# Designing a minibinder for transcription elongation factor 1 homolog

The target is transcription elongation factor 1 homolog from Protostomia, possibly a single domain of it.

Target sequence: MGRRKSKRKPPPKKKLTEPLAEQFNCPFCSYNSSCEVKMDKRRNLAKITCRVCQEDFKTIIHYLSEPIDVYNDWIDMCEAKN

Starting binder sequence: PSRETLEKAKYKARKLSRIIFEIKMLRIAVRKGSGKSAKRKKRRIRKLKRLRDNLIREIIDLLIEDGAYDEADEVRRYFMRKIKV

Here is the predicted structure of the unmutated complex.
Amino acid sequence: MGRRKSKRKPPPKKKLTEPLAEQFNCPFCSYNSSCEVKMDKRRNLAKITCRVCQEDFKTIIHYLSEPIDVYNDWIDMCEAKN
Amino acid sequence: PSRETLEKAKYKARKLSRIIFEIKMLRIAVRKGSGKSAKRKKRRIRKLKRLRDNLIREIIDLLIEDGAYDEADEVRRYFMRKIKV
Repeated sequence: MGRRKSKRKPPPKKKLTEPLAEQFNCPFCSYNSSCEVKMDKRRNLAKITCRVCQEDFKTIIHYLSEPIDVYNDWIDMCEAKN
Repeated sequence: PSRETLEKAKYKARKLSRIIFEIKMLRIAVRKGSGKSAKRKKRRIRKLKRLRDNLIREIIDLLIEDGAYDEADEVRRYFMRKIKV
């Protein structure tokens, strides 16, 4: 009669660390979630491209960079033009 | 660096990325807004800049403690370009 006690551990809860965005709104055409980031951490290079208007941006990254860091650099470049 | 150090550094780097993004969004909002709302946003930017700088230091310290000096230097050089001082 010991089958009432569960031997199963509860499954681990989903990691509640907020997921970092990997798709971003284009700063030129403002189409939602249209930008995709490709990173080459071996060469410390990254490129972000909007699939709608084909605008792109290339930047240098570090080995801990995330796609949002590339987007942030793009936004900085757009602001610096103004 | 060891797997433990890398996981800790990655966690802190993701938090750092969210903080940097929030600073940028607040700066944009300050430019578009005016008055009392802008002052509140500027105070939050200052707080977030302190948290940003602390996280950068923590990441570099973690890598140095593990003997990952090249990696720590890469991170330091990247953020020296981003922080105007």

Every structure and binding effect described here is predicted by computation, not measured.

## The binder's helices

Round 1. The starting binder has no reliable placement on the target, so its residues have no known partners. Is predicted binding worse or better with leucine in place of Lys10 (helix 1) and valine in place of Glu74 (helix 3)?

Prediction: Worse. Trading these charges for hydrophobic groups leaves the placement uncertain, and the starting binder remains the working design.

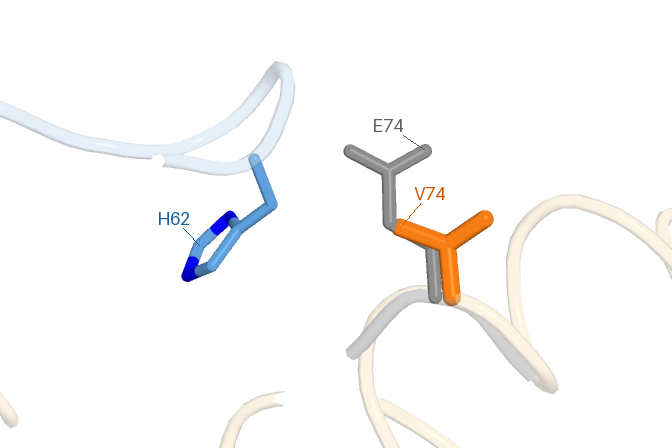
Valine in place of Glu74 near target His62, with the old binder laid onto the new pose; close-ups show old side chains gray, new ones orange and target residues blue. In every panel, a dashed line is a polar contact in that particular model; the description keeps to bonds found in a majority of the models.

Round 2. Does the binder bind better in the model with tryptophan in place of Leu6 and phenylalanine in place of Ala13, both in helix 1?

Prediction: No, worse. The added aromatic bulk yields no dependable pose, so no contacts explain the loss.

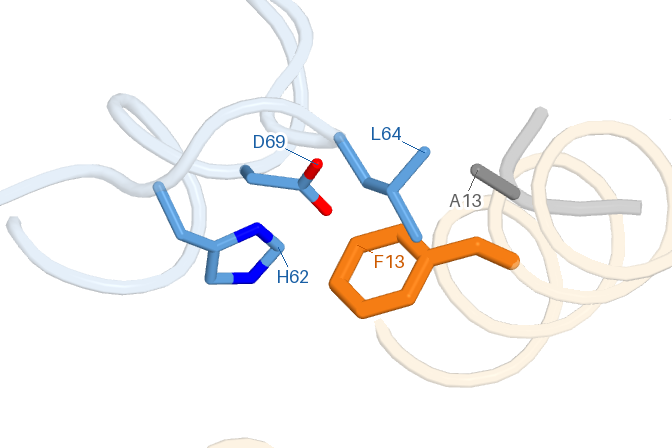
Phenylalanine in place of Ala13, with target His62, Leu64 and Asp69.

Round 3. What's the verdict on arginine in place of the binder's Lys10?

Prediction: Neutral, with binding about the same. The positive charge is conserved and the pose stays unsettled. The edit is not kept.

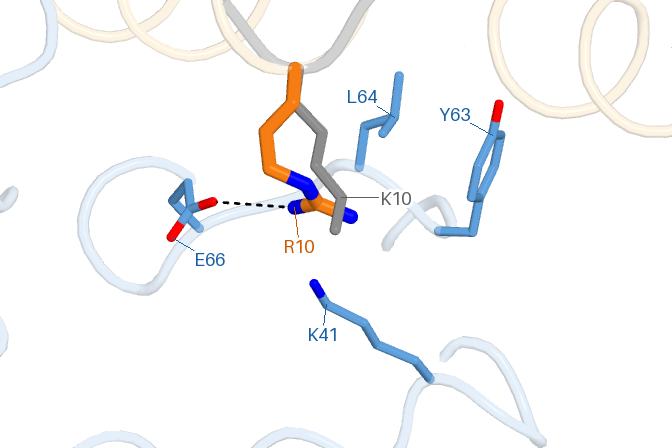
Arginine in place of Lys10, with target Lys41, Tyr63, Leu64 and Glu66.

Round 4. Do glycine in place of Ala9 (helix 1) and aspartate in place of Glu71 (helix 3) reduce the binder's predicted affinity?

Prediction: Yes, affinity seems to decrease. Both newcomers favor helices less than the originals, which may matter, but there is still no reliable pose to inspect.

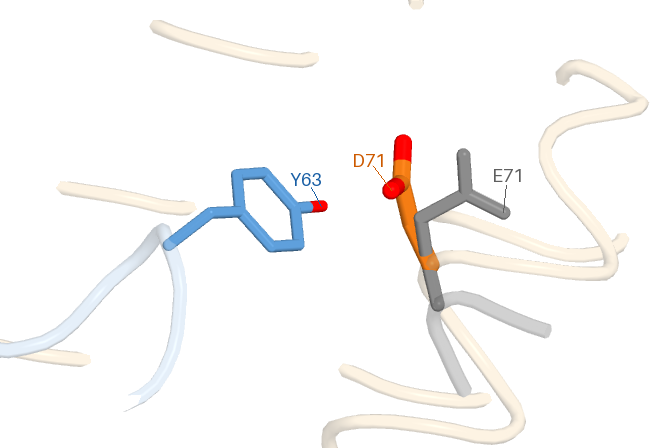
Aspartate in place of Glu71, with target Tyr63.

Round 5. Is modelled binding worse or better with glutamate in place of Lys24, in the binder's helix 1?

Prediction: Worse. The charge reversal brings no trustworthy placement and is dropped.

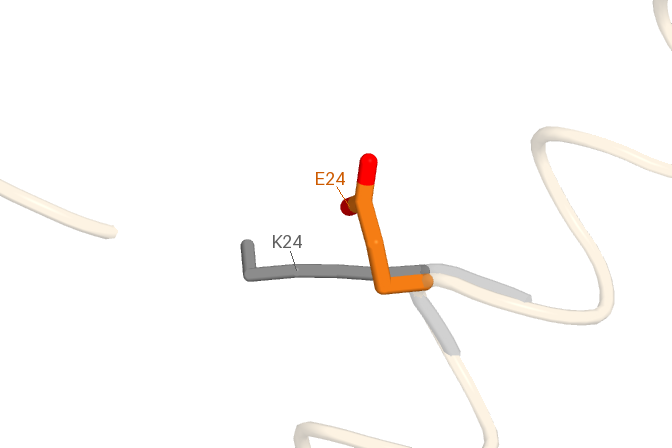
Glutamate in place of Lys24, with the old binder laid onto the new pose and no target residue close enough to draw.

Round 6. Is the binder expected to bind better with lysine in place of Leu63 (helix 2) and glutamine in place of Glu74?

Prediction: No, worse. The pose remains uncertain, leaving the cause open and the starting binder still in place.

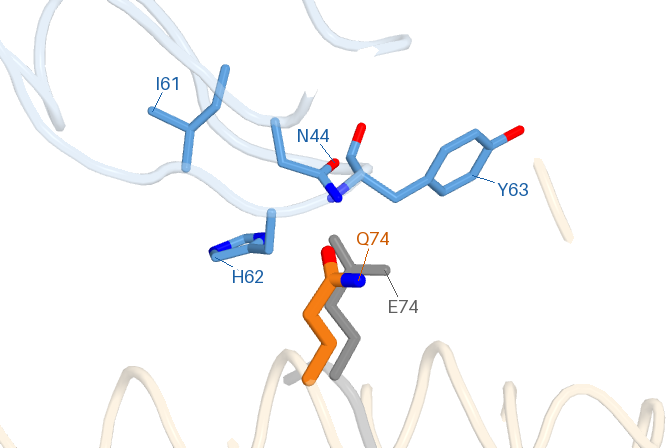
Glutamine in place of Glu74, with target Asn44, Ile61, His62 and Tyr63.

Round 7. What's the verdict on arginine in place of the binder's Lys10 together with leucine in place of its Lys24?

Prediction: Favourable. Binding improves, a credible pose appears, and this becomes the working design. Leu24 rests against the target's helical Asn72 and Ile75. Arg10 lies on target Leu64, close to the like charge of target Lys41. Since Arg10 alone changed little, leucine probably makes the difference, alone or with it. A hydrophobic group beside Ile75 plausibly suits this spot better than lysine or glutamate.

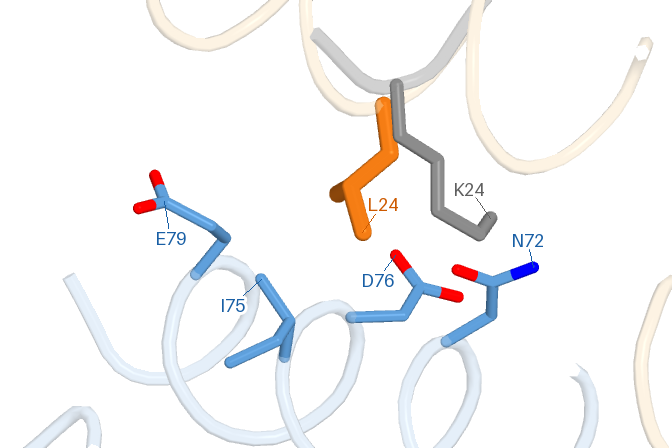
Leucine in place of Lys24, with target Asn72, Ile75, Asp76 and Glu79.

## Helix 1 and the target's loops

Round 8. The binder's Arg10 touches target Leu64 and sits near target Lys41. Does glutamine in place of Arg10 reduce predicted affinity?

Prediction: No, affinity seems to increase, and the edit is kept. Gln10 hydrogen-bonds to target Glu66. The backbone of binder Ser17 gains a hydrogen bond to target Asn72, while binder Arg14 leaves target Leu20. In this pose, exchanging a repulsion for a hydrogen bond likely helps.

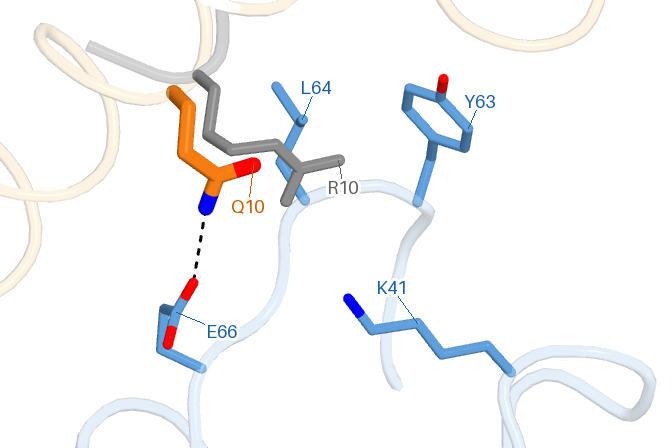
Glutamine in place of Arg10, with target Lys41, Tyr63, Leu64 and Glu66.

Round 9. The binder's Arg18, in helix 1, has no lasting partner. Is predicted binding worse or better with glutamate in place of Arg18?

Prediction: Much worse, and the pose becomes unreliable. The old contacts don't explain this, but the position lies near a target loop carrying its own Glu18 and Leu20, where an added negative charge may be unwelcome.

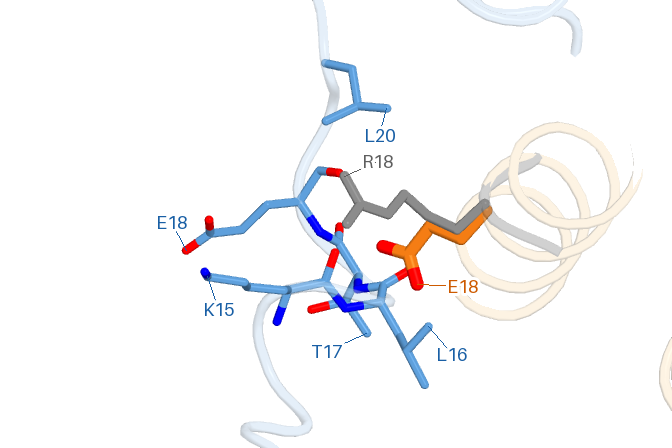
Glutamate in place of Arg18, laid onto the earlier design's pose, with target Leu16, Glu18 and Leu20.

Round 10. The binder's Ile20 rests on target Asn72, and its Glu71 on target Tyr63. Does it bind better in the model with leucine in place of each?

Prediction: No, far worse. Again no dependable pose survives. Reshaping position 20 or stripping the charge from position 71 could be responsible; the pair cannot be separated.

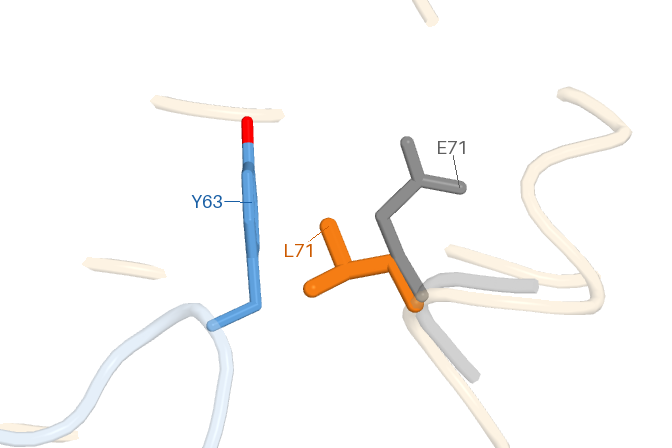
Leucine in place of Glu71, laid onto the earlier design's pose, with target Tyr63.

## Around the target's His62 loop

Round 11. The binder's Ala13 sits against target Leu64, and its Phe79, in helix 3, grazes target His62. What's the verdict on serine in place of Ala13 and tyrosine in place of Phe79?

Prediction: Favourable. Binding improves and both edits are carried forward. Ser13 keeps the Leu64 contact, and Tyr79 brushes target His62 and Asp69. Elsewhere, binder Tyr11, Arg14 and Val75 settle on target Leu16, Leu20 and Tyr63 respectively, while binder Phe21 leaves target Asn72. The two added hydroxyls may help through a small repositioning of the binder.

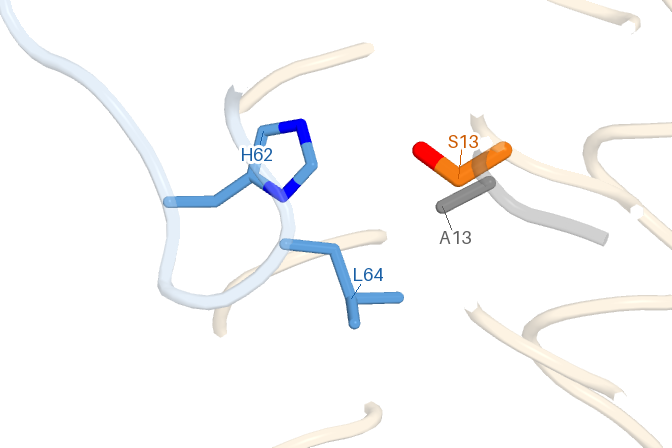
Serine in place of Ala13, with target His62 and Leu64.

Round 12. The binder's Arg31, in helix 1, forms a salt bridge with target Glu79 and touches target Asn82. Its Val75 lies on target Tyr63. Do glutamate in place of Arg31 and tyrosine in place of Val75 reduce predicted affinity?

Prediction: Yes, affinity seems to fall sharply. Glu31 faces target Glu79, turning attraction into repulsion. Tyr75 lies against target His62 and Leu64, and binder Tyr78 loses target Ile61. Both the charge reversal and the larger ring could contribute.

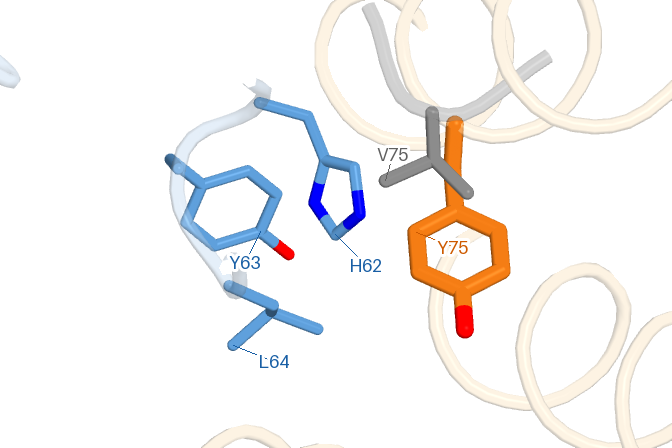
Tyrosine in place of Val75, with target His62, Tyr63 and Leu64.

Round 13. The binder's Ser13 touches target Leu64. Its Tyr78 lies across target Ile61 and His62 and hydrogen-bonds to target Asp73. Is modelled binding worse or better with threonine in place of Ser13 and histidine in place of Tyr78?

Prediction: Much worse. Both keep their packing partners, but the shorter His78 makes no bond to Asp73. Binder Tyr11 and Val75 also lose their hold on target Leu16 and Tyr63. The missing bond is a plausible cause, though threonine's extra methyl may share the blame.

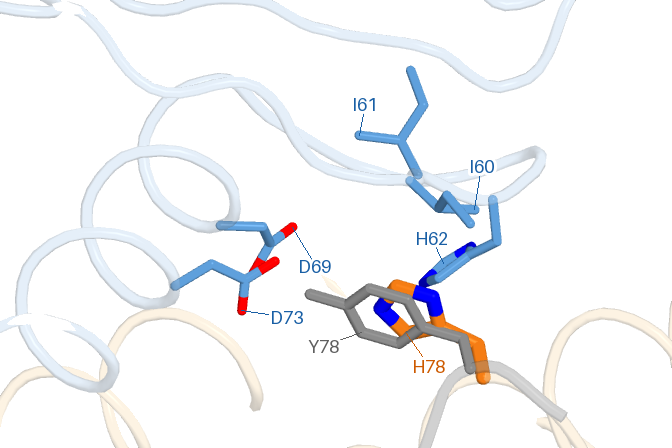
Histidine in place of Tyr78, with target Ile61, His62 and Asp73.

## The target's early loop and its helix

Round 14. The binder's Tyr11 rests on target Leu16. Is the binder expected to bind better with tryptophan in place of Tyr11?

Prediction: No, about the same, so tyrosine stays. Trp11 finds no consistent partner, which suggests that this contact with Leu16 contributes little.

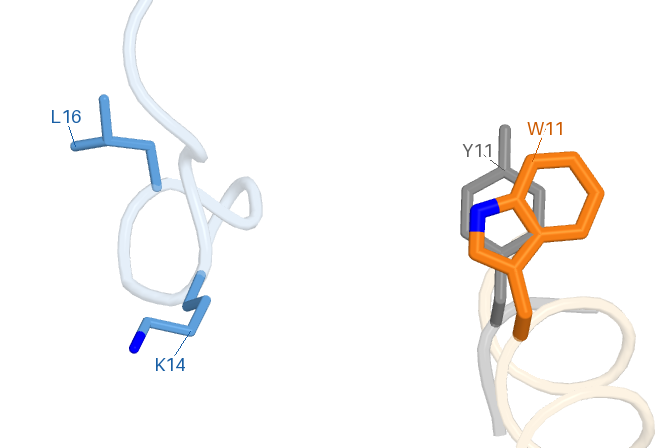
Tryptophan in place of Tyr11, with target Lys14 and Leu16.

Round 15. The binder's Tyr78 covers target Ile61 and His62 and bonds to target Asp73, while its Tyr79 skims target His62 and Asp69. What's the verdict on phenylalanine in place of Tyr78 and valine in place of Tyr79?

Prediction: Unfavourable, with far weaker binding. Phe78 touches target Ile60, Ile61 and His62 but lacks the hydroxyl for Asp73, and Val79 makes no stable contact. Binder Lys82 comes against Asp73, while binder Tyr11, Arg14 and Arg18 let go of target Leu16 or Leu20. Ring packing apparently cannot make up for what the two tyrosines supplied.

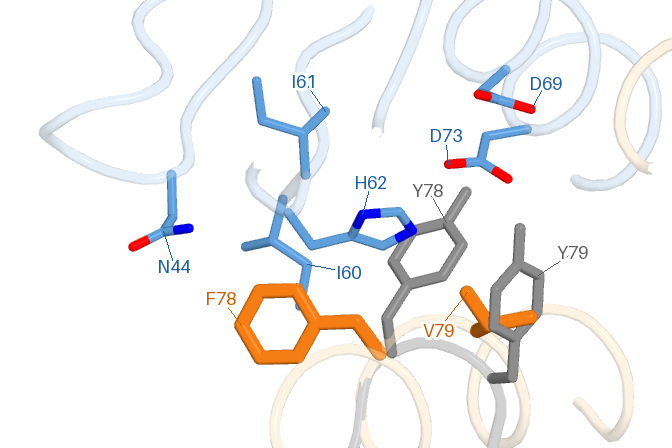
Phenylalanine in place of Tyr78 and valine in place of Tyr79, with target Ile60, Ile61, His62, Asp69 and Asp73.

Round 16. The binder's Leu24 now nestles against target Asn72, Ile75 and Asp76, and its Tyr78 has the same partners as before. Do tyrosine in place of Leu24 and serine in place of Tyr78 reduce predicted affinity?

Prediction: Yes, affinity seems to drop steeply. Tyr24 retains only Ile75, and Ser78 just grazes target Ile60 and His62. Binder Val75 shifts from target Tyr63 to His62, and binder Gln10 meets target Leu64. The ring at 24 probably fits less well than leucine, while serine gives up both the ring and the Asp73 bond.

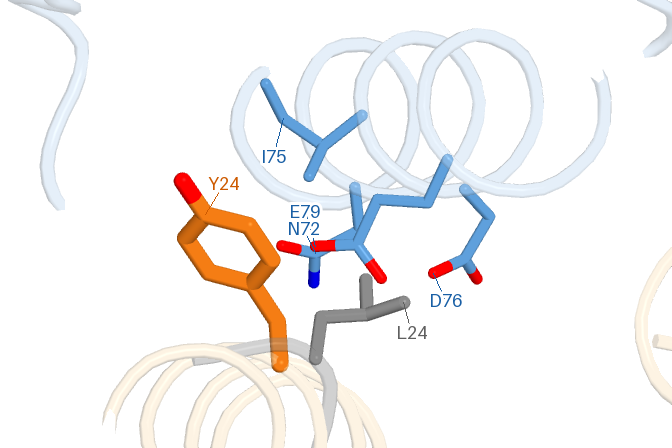
Tyrosine in place of Leu24, with target Asn72, Ile75, Asp76 and Glu79.

## Along helix 1 and beyond

Round 17. The binder's Leu6 lightly touches target Tyr63 and Leu64, and its Ile20 rests on target Asn72. Is predicted binding worse or better with tryptophan in place of Leu6 and threonine in place of Ile20?

Prediction: Worse. Trp6 leans on Tyr63 and Thr20 keeps Asn72, but helix 3 suffers. Binder Glu74 loses a hydrogen bond to target Asn44, and binder Val75 and Tyr78 part from target Tyr63 and Ile61. The bulky ring may nudge that helix aside, or threonine may offer too little hydrophobic surface.

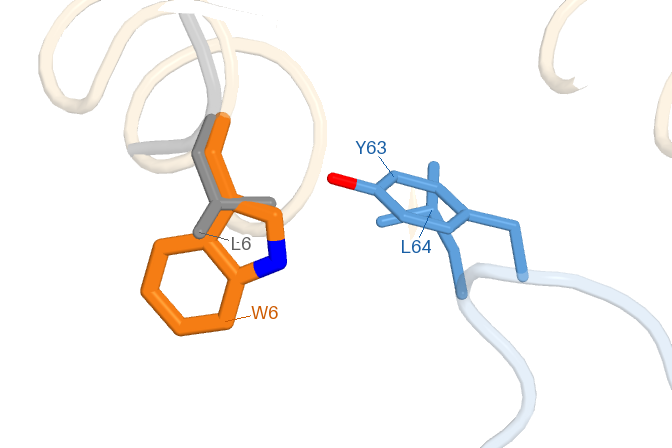
Tryptophan in place of Leu6, with target Tyr63 and Leu64.

Round 18. The binder's Gln10 now only brushes target Leu64, and its Arg18 lies on target Leu20. Does it bind better in the model with arginine in place of Gln10 and leucine in place of Arg18?

Prediction: Yes, better, and this becomes the working design. Arg10 rests on Leu64 and Leu18 on Leu20, although binder Val75 leaves target Tyr63. Leucine against leucine is a natural hydrophobic match. Arg10 no longer shows its repulsion with target Lys41, so the preference at position 10 may depend on the pose. Neither edit can take sole credit.

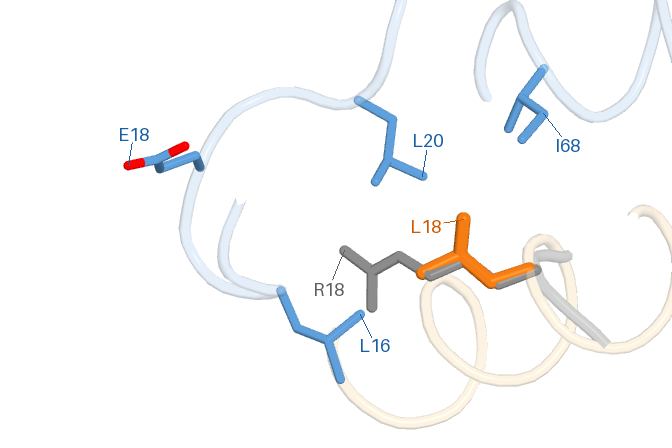
Leucine in place of Arg18, with target Leu16, Glu18, Leu20 and Ile68.

Round 19. The binder's Arg27 forms a salt bridge with target Asp76, while its Asp53 (helix 2), Arg76 and Ile83 (both helix 3) have no regular partners. What's the verdict on lysine in place of Arg27, asparagine in place of Asp53, phenylalanine in place of Arg76 and tyrosine in place of Ile83?

Prediction: Favourable. Binding improves and all four are kept. None of the new residues holds a stable contact, and the salt bridge is gone. However, binder Glu74 now rests on target Tyr63, and binder Tyr79 hydrogen-bonds to target His62. The benefit is probably indirect and cannot be assigned to one edit.

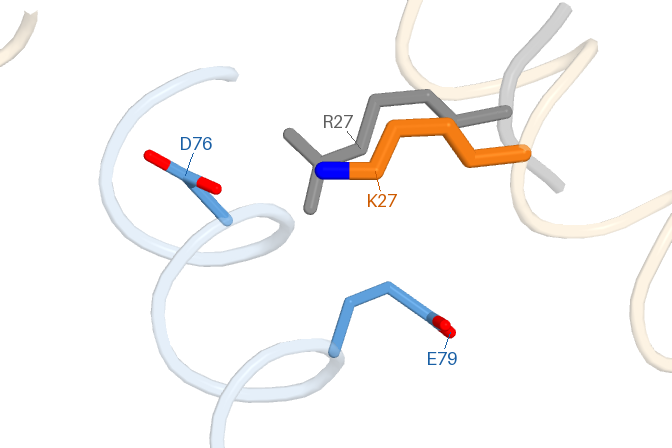
Lysine in place of Arg27, with target Asp76 and Glu79.

## What the target wants from a binder

The design from round 19 is the best overall, with a confidently modelled interface and far better predicted binding than the start.

Final binder sequence: PSRETLEKARYKSRKLSLIIFEILMLKIAVRKGSGKSAKRKKRRIRKLKRLRNNLIREIIDLLIEDGAYDEADEVFRYYMRKYKV

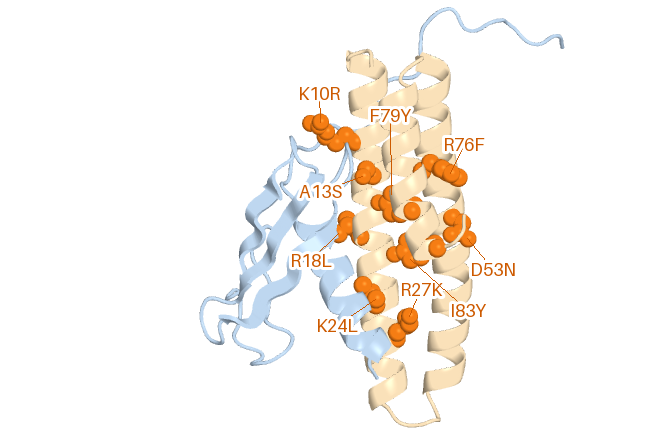
The final complex, with the target pale blue, the binder pale orange and side chains that differ from the start as orange spheres.

Along the target's helix, the predictions favor aliphatic side chains with positive charges nearby. Binder Leu24 covers target Asn72, Ile75 and Asp76, and binder Ile20 adjoins Asn72. Binder Arg31 pairs with target Glu79, and binder Lys82 with target Asp73 and Asp76. Binder Ser17 adds hydrogen bonds to target Asp69 and Asn72.

At the target's His62 loop, they favor rings that can also hydrogen-bond. Binder Tyr78 spans Ile61 and His62 and reaches Asp73, and binder Tyr79 bonds to His62. Every replacement of Tyr78 fares far worse, though each comes with a second edit. Binder Glu71 and Glu74 lie on target Tyr63, with Glu74 also bonding to target Asn44, and the small binder Ser13 fits against target Leu64.

Near target Leu16 and Leu20, the models favor nonpolar surface, supplied by binder Leu18 and the long side chains of Arg10 and Arg14. Binder positions 10 and 11 appear more adaptable.

The predictions argue against glutamate at binder positions 18 and 24. With less certainty, because the edits come in pairs, they also discourage glutamate at 31, large rings at 6, 13, 24 and 75, and giving up Ile20, Glu71, Glu74 or the hydroxyl of Tyr78.